The target was a DUF3139 domain-containing protein from Flavobacterium.

Target sequence: MKKYTLLTLLLVVTCISVLYWQYDYTPFYPVKHVGEEYVVDNIEKQSHPFNENLIKVLDYYNVDFKVCNGVVHVKNQLYANKALMYNYTRKAKDEMWFNDHHFAYYKQN

Starting minibinder: GPKSYSPEKQREILRRAIGGEAEELMKILADDDDAPQSLIEKVTFIYVFGPPFASIFAIFFLQ

The predicted pose of the binder on its target:
Amino acid sequence: MKKYTLLTLLLVVTCISVLYWQYDYTPFYPVKHVGEEYVVDNIEKQSHPFNENLIKVLDYYNVDFKVCNGVVHVKNQLYANKALMYNYTRKAKDEMWFNDHHFAYYKQN
Amino acid sequence: GPKSYSPEKQREILRRAIGGEAEELMKILADDDDAPQSLIEKVTFIYVFGPPFASIFAIFFLQ
């Protein structure tokens, strides 16, 4: 097999794999704004009320998501935009957002 | 406002993102409650994969 043919095939497979990972779903991890940085919280499990409220936010903004066992999942590619993920997190915890959009808000805690 | 994101304006934003402004535009759009989700995702994708794939992005995203 020619060297450049094998190298080209490897590059194609790598590119396809990266694209699949970008569109693969991951559990929604909240993003917090700490100081001047966005921090992803991938440790703490999210409550049922948070996931229910998050569904309303993501649906309203036409975000592609899935729900598996009561947990919201989003595409990996969204975490490249931490400011966006922070805004979804914040709105899911903001009762005023739900009142303004005429959605029921499920209390946290 | 809502009319700042006409199809022509969205194409202009995508051209600027492909041209090297993707990071700045990504952050601006993330803070704009009226920005279409599809536009935000396209600009974010361009930010991640950068200019080497720009013509491919133009074919898929400037429809």

Nothing was measured in the lab: all structures and effects on binding are a model's predictions.

Round 1 made the swap D33Y in a binder loop, where the aspartate had hydrogen-bonded to and rested against target Y61 and formed a salt bridge with target K91. The resulting complex was predicted to be far looser than with the starting binder, which remained the working design. The variant could not be reliably placed on the target. Tyrosine probably sacrificed the charge pairing while adding awkward bulk.

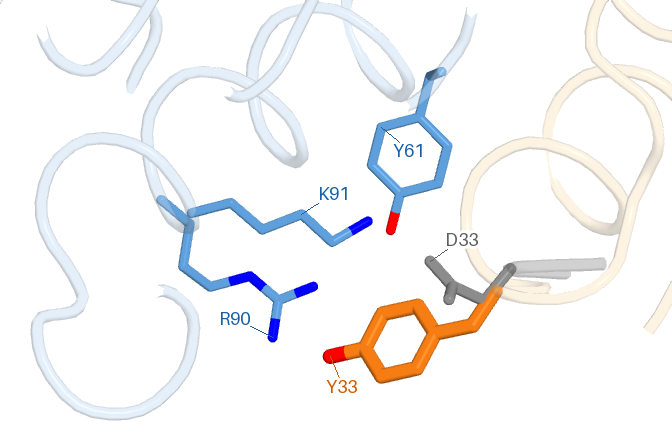
D33Y beside target Y61, R90 and K91, with the old side chain in gray, the new one in orange and target residues in blue. Dashes in these pictures mark polar contacts in a single prediction; the text goes by what most predictions agree on, which may be fewer bonds.

Round 2 tried M26Q in the binder's second helix, where methionine had lain against target N81. The variant's predicted binding paralleled the working design's, and methionine stayed. Glutamine hydrogen-bonded to N81, and shifts elsewhere included a new salt bridge from binder D31 to target R90. A neutral polar contact seemed a fair exchange for the packing.

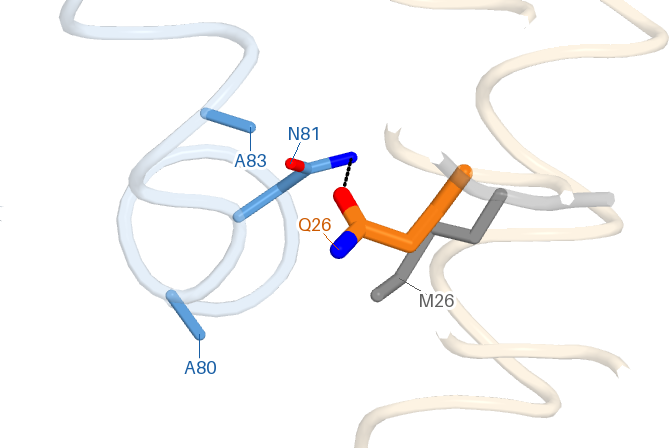
M26Q with target A80, N81 and A83.

Round 3 evaluated F45L in the binder's third helix, where the ring had contacted target L19. The resulting binder was modelled as about as tight as the working design and was not kept. Leucine only grazed target Y23 and Q77, and binder F49 lost contact with target Q22, suggesting that the original aromatic contacts contributed little.

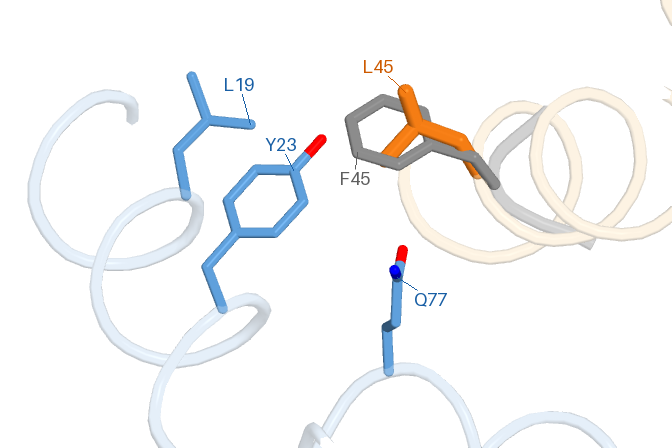
F45L with target L19, Y23 and Q77.

Round 4 introduced T44Q in the third helix, where threonine had sat against target A80 and hydrogen-bonded to target N81. The computed complex was far looser than with the working design, and no dependable binding arrangement emerged. Glutamine can also hydrogen-bond, but it was probably too long for such a close approach.

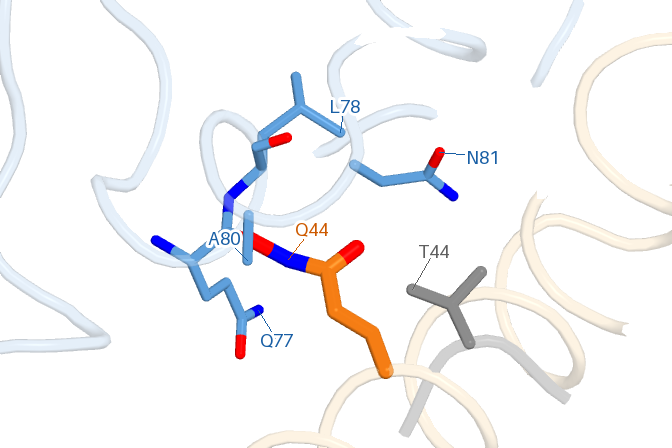
T44Q with target Q77, L78, A80 and N81.

Round 5 made A30L in the second helix. Alanine had nestled against target A83 and L84, with a backbone hydrogen bond to target N87. The variant's predicted binding fell far short of the working design's, and its position on the target was uncertain. A space suited to a methyl group likely could not take leucine.

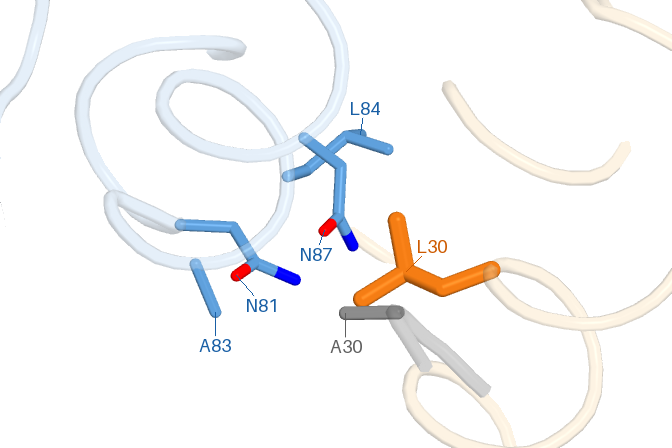
A30L with target N81, A83, L84 and N87.

Round 6 evaluated M26D, again replacing the methionine that leaned on target N81. This binder was expected to be looser than the working design and had no trustworthy modelled placement. Since glutamine had been tolerated, the likely trouble was aspartate's charge or shorter reach, rather than polarity itself.

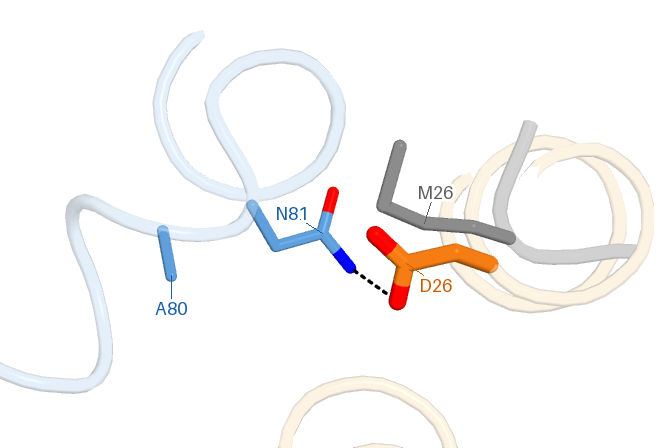
M26D with target A80 and N81.

Round 7 reversed a charge in the second helix with D31R, where aspartate had only brushed target N87. The predicted complex was about as tight as with the working design, so aspartate stayed. Arginine skimmed target Y38 and N87, which suggested a peripheral position with room for either charge.

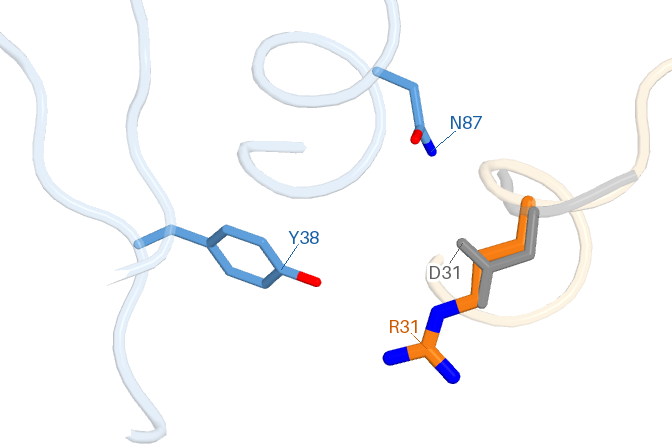
D31R with target Y38 and N87.

Round 8 combined D33I and T44M. The aspartate had engaged target Y61 and K91, and the threonine target A80 and N81. In the prediction, the variant greatly underperformed the working design, and its contacts could not be established. Lost charge pairing and crowding at binder position 44 were both plausible, but their effects could not be separated.

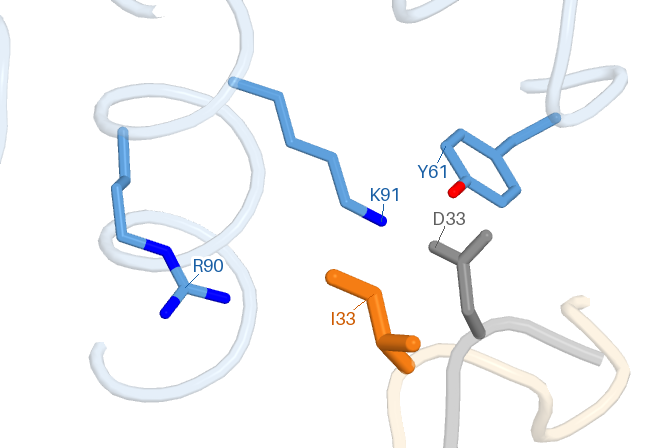
D33I with target Y61, R90 and K91.

Round 9 paired D33S, at the aspartate holding target Y61 and K91, with Y47D, at a third-helix tyrosine that just reached target A80. The result was computed to be a much looser binder than the working design, with no convincing bound position. Serine cannot form a salt bridge, and a new charge near A80 may also have hurt, though neither swap was tested alone.

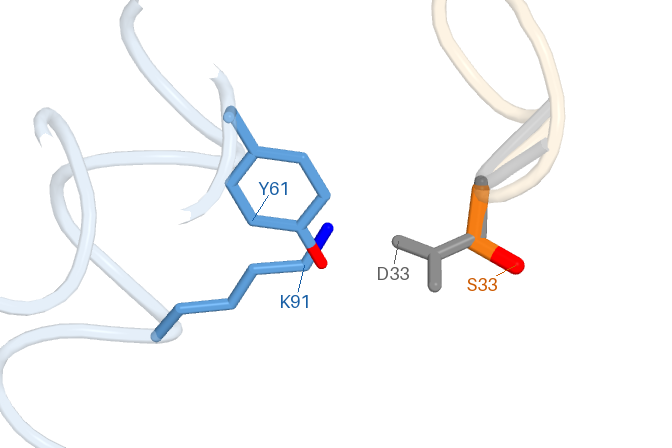
D33S, with the variant laid onto the earlier design's pose, beside target Y61 and K91.

Round 10 made V48I in the third helix, where valine had been at the edge of contact with target Q22 and A80. The complex was predicted to be tighter, and this variant became the working design. Isoleucine settled against target Q77 and A80, its extra carbon probably filling a gap. Elsewhere, binder D31 gained a salt bridge to target R90 and binder E41 a backbone hydrogen bond with Q77, while binder I40 eased away from target L84.

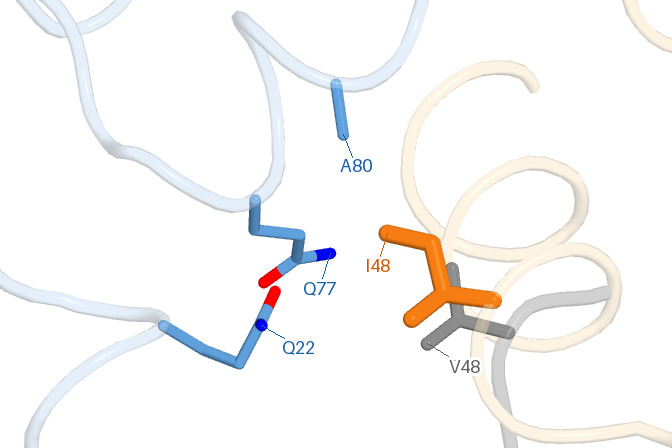
V48I with target Q22, Q77 and A80.

Round 11 tried T44H, replacing a threonine that touched and hydrogen-bonded to target N81. The variant's modelled binding lagged far behind the working design's, and no clear interface could be assigned. As with glutamine, the likely problem was a larger side chain in a confined spot.

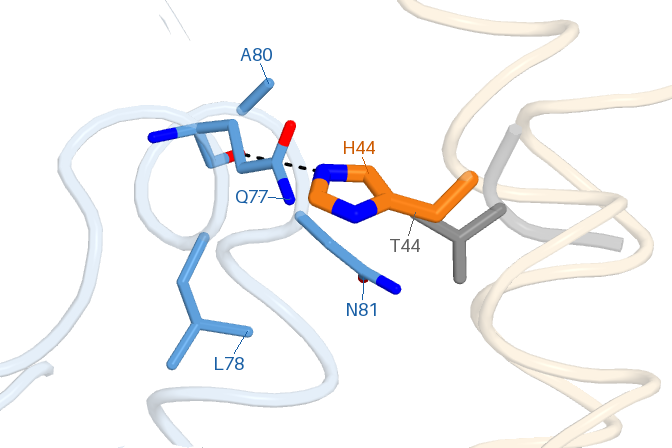
T44H with target Q77, L78, A80 and N81.

Round 12 evaluated D33V with F45Q. The aspartate still bonded to target Y61 and K91, while the phenylalanine now only grazed target Q77. The resulting binder was predicted to be far looser than the working design and could not be positioned with confidence. Earlier single swaps made losing the aspartate the likelier cause, although F45Q may have contributed.

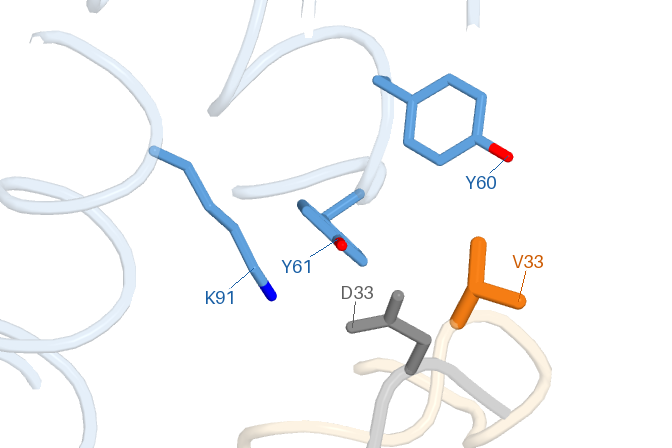
D33V with target Y60, Y61 and K91.

Round 13 put I40P into the third helix, where isoleucine had made faint contact with target N81 and L84. The computed complex was much looser than with the working design, and its geometry was unresolved. Proline lacks the backbone amide hydrogen that helices rely on, so it probably disturbed a helix carrying much of the interface.

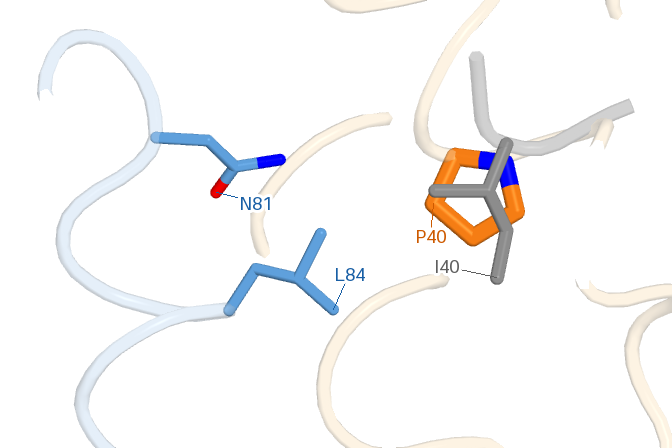
I40P with target N81 and L84.

Round 14 combined S38E and F49L in the third helix. Serine had made no consistent target contact, while phenylalanine had rested on target V18 and Q22. The variant outperformed the working design in predicted binding, and both swaps were carried forward. Neither new side chain steadily touched the target. Binder M26 gained a backbone hydrogen bond with target N81, binder D31 traded its salt bridge for a hydrogen bond to target N87, binder Q37 met target N62, and binder E41 lost its backbone bond with target Q77. These shifts did not clearly explain the gain or single out either swap.

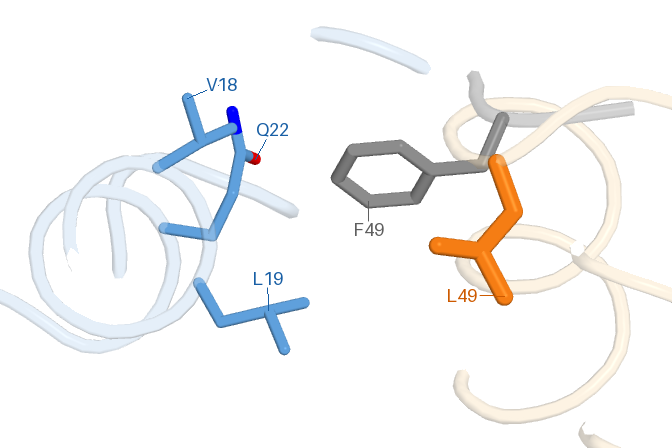
F49L with target V18, L19 and Q22.

Round 15 evaluated Q37F in the third helix, where glutamine had lain against target loop residues N62 and V63 and hydrogen-bonded to target Y88. The result was modelled as a tighter binder and became the working design. Phenylalanine kept the loop contacts and reached target L78, so burying more nonpolar surface probably outweighed the lost hydrogen bond. Binder E41 moved off L78 to form a salt bridge with target K75, close to the like-charged target D64, and binder M26 lost its backbone bond with target N81.

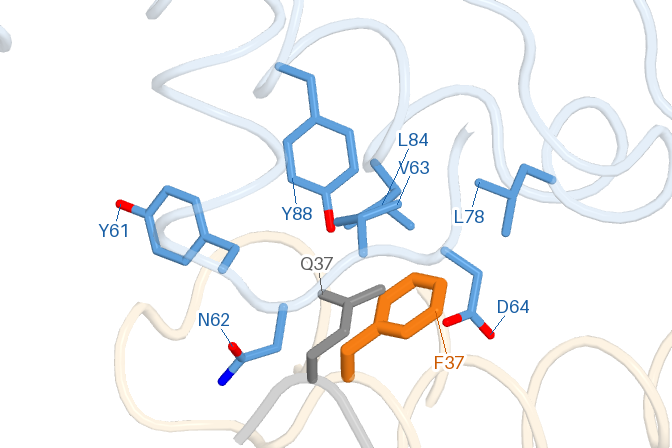
Q37F with target N62, V63, L78 and Y88 among the surrounding residues.

Round 16 made D33G, removing the side chain that bonded to target Y61 and K91. The complex was predicted to be looser than with the working design. The binder could still be placed, but glycine scarcely reached Y61 and the salt bridge was gone. A loss without added bulk suggested that the aspartate's own interactions mattered.

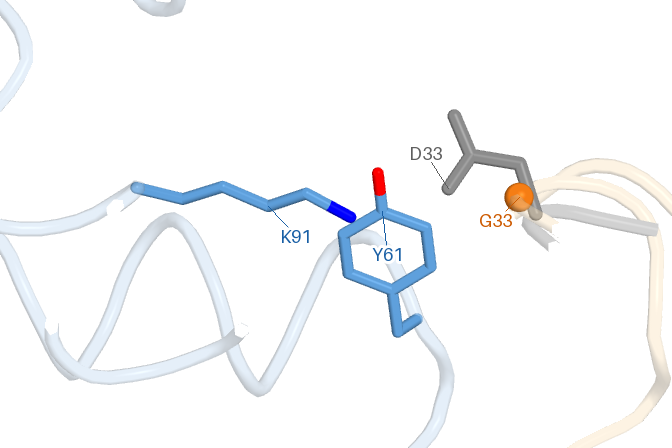
D33G with target Y61 and K91.

Round 17 combined E41K and F57V. The third-helix glutamate had paired with target K75 and hydrogen-bonded to target Q77 while lying near target D64; the fourth-helix phenylalanine had no lasting target contact. The variant underperformed the working design in computed binding. Lysine paired with D64 and lay against Q77 but faced the positive K75, and valine stayed clear of the target. Binder F53 picked up target L11, while binder D31 lost its bond to target N87. Repulsion from K75 was a plausible cause, though F57V could not be excluded.

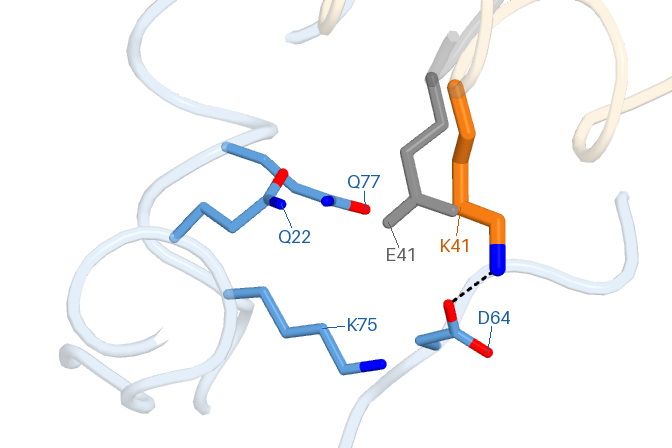
E41K with target Q22, D64, K75 and Q77.

Round 18 evaluated I56L in the fourth helix, at a residue with no regular target contact. The resulting binder was expected to be about as tight as the working design and was not adopted. Leucine did not engage the target either, which probably explained the lack of effect.

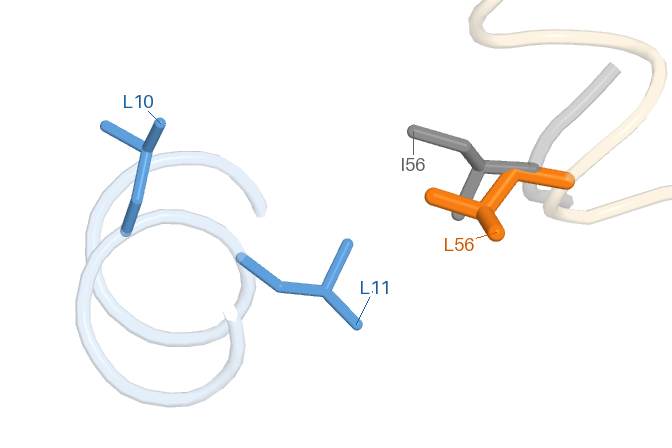
I56L with target L10 and L11.

Round 19 made F37E, replacing the ring that lay against target N62, V63 and L78. The predicted complex was far looser than with the working design. Glutamate retained only V63. Binder I40 also lost its contact with target L84, and binder E41 and T44 lost their hydrogen bonds to target Q77 and N81. Since the similarly sized glutamine had been workable here, a negative charge probably suited this partly nonpolar patch near target D64 poorly.

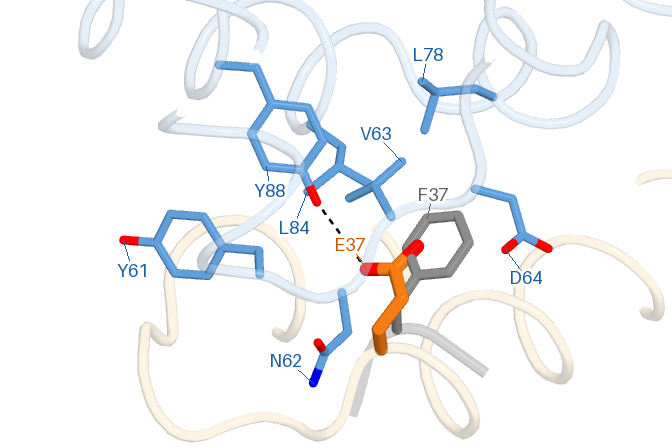
F37E with target N62, V63, D64 and L78 among the surrounding residues.

The best design was the one from round 15, carrying Q37F, S38E, V48I and F49L. It was predicted to bind far better than the starting binder, through a confidently modelled interface.

Final sequence: GPKSYSPEKQREILRRAIGGEAEELMKILADDDDAPFELIEKVTFIYILGPPFASIFAIFFLQ

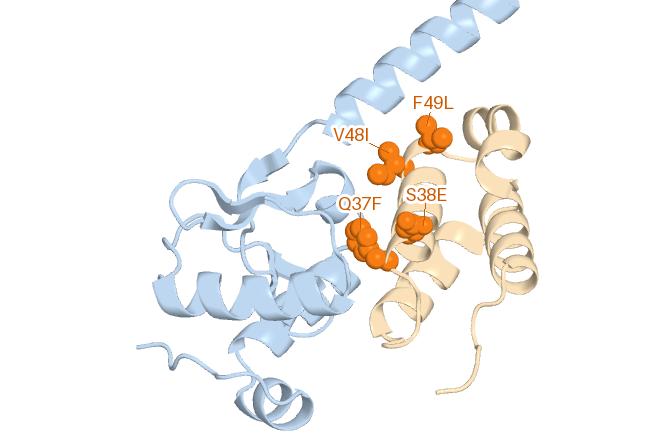
The whole final complex, with the target in pale blue, the binder in pale orange and the side chains that differ from the start as orange spheres.

The predictions favored a binder that fitted closely against the target's stretch from Q77 to K91 and the nearby Y61 to V63. The closest approaches called for small side chains: alanine at binder position 30, against target A83 and L84, and threonine at 44, hydrogen-bonded to target N81. Aspartate was preferred at binder position 33, where it engaged target Y61 and K91. Hydrophobic bulk helped at binder position 37, with phenylalanine spanning target N62, V63 and L78, and at 48, with isoleucine against target Q77 and A80. Binder position 26 accepted methionine or glutamine beside target N81. Glutamate at binder position 41, facing target K75, looked worth keeping, as did S38E and F49L, although that evidence came only from paired swaps.

The predictions argued against enlarging binder residues 30 or 44, replacing D33, placing an acidic residue at 26 or 37, or putting proline in place of I40, which rested against target L84. The single swaps tried at binder positions 31, 45 and 56 made little predicted difference.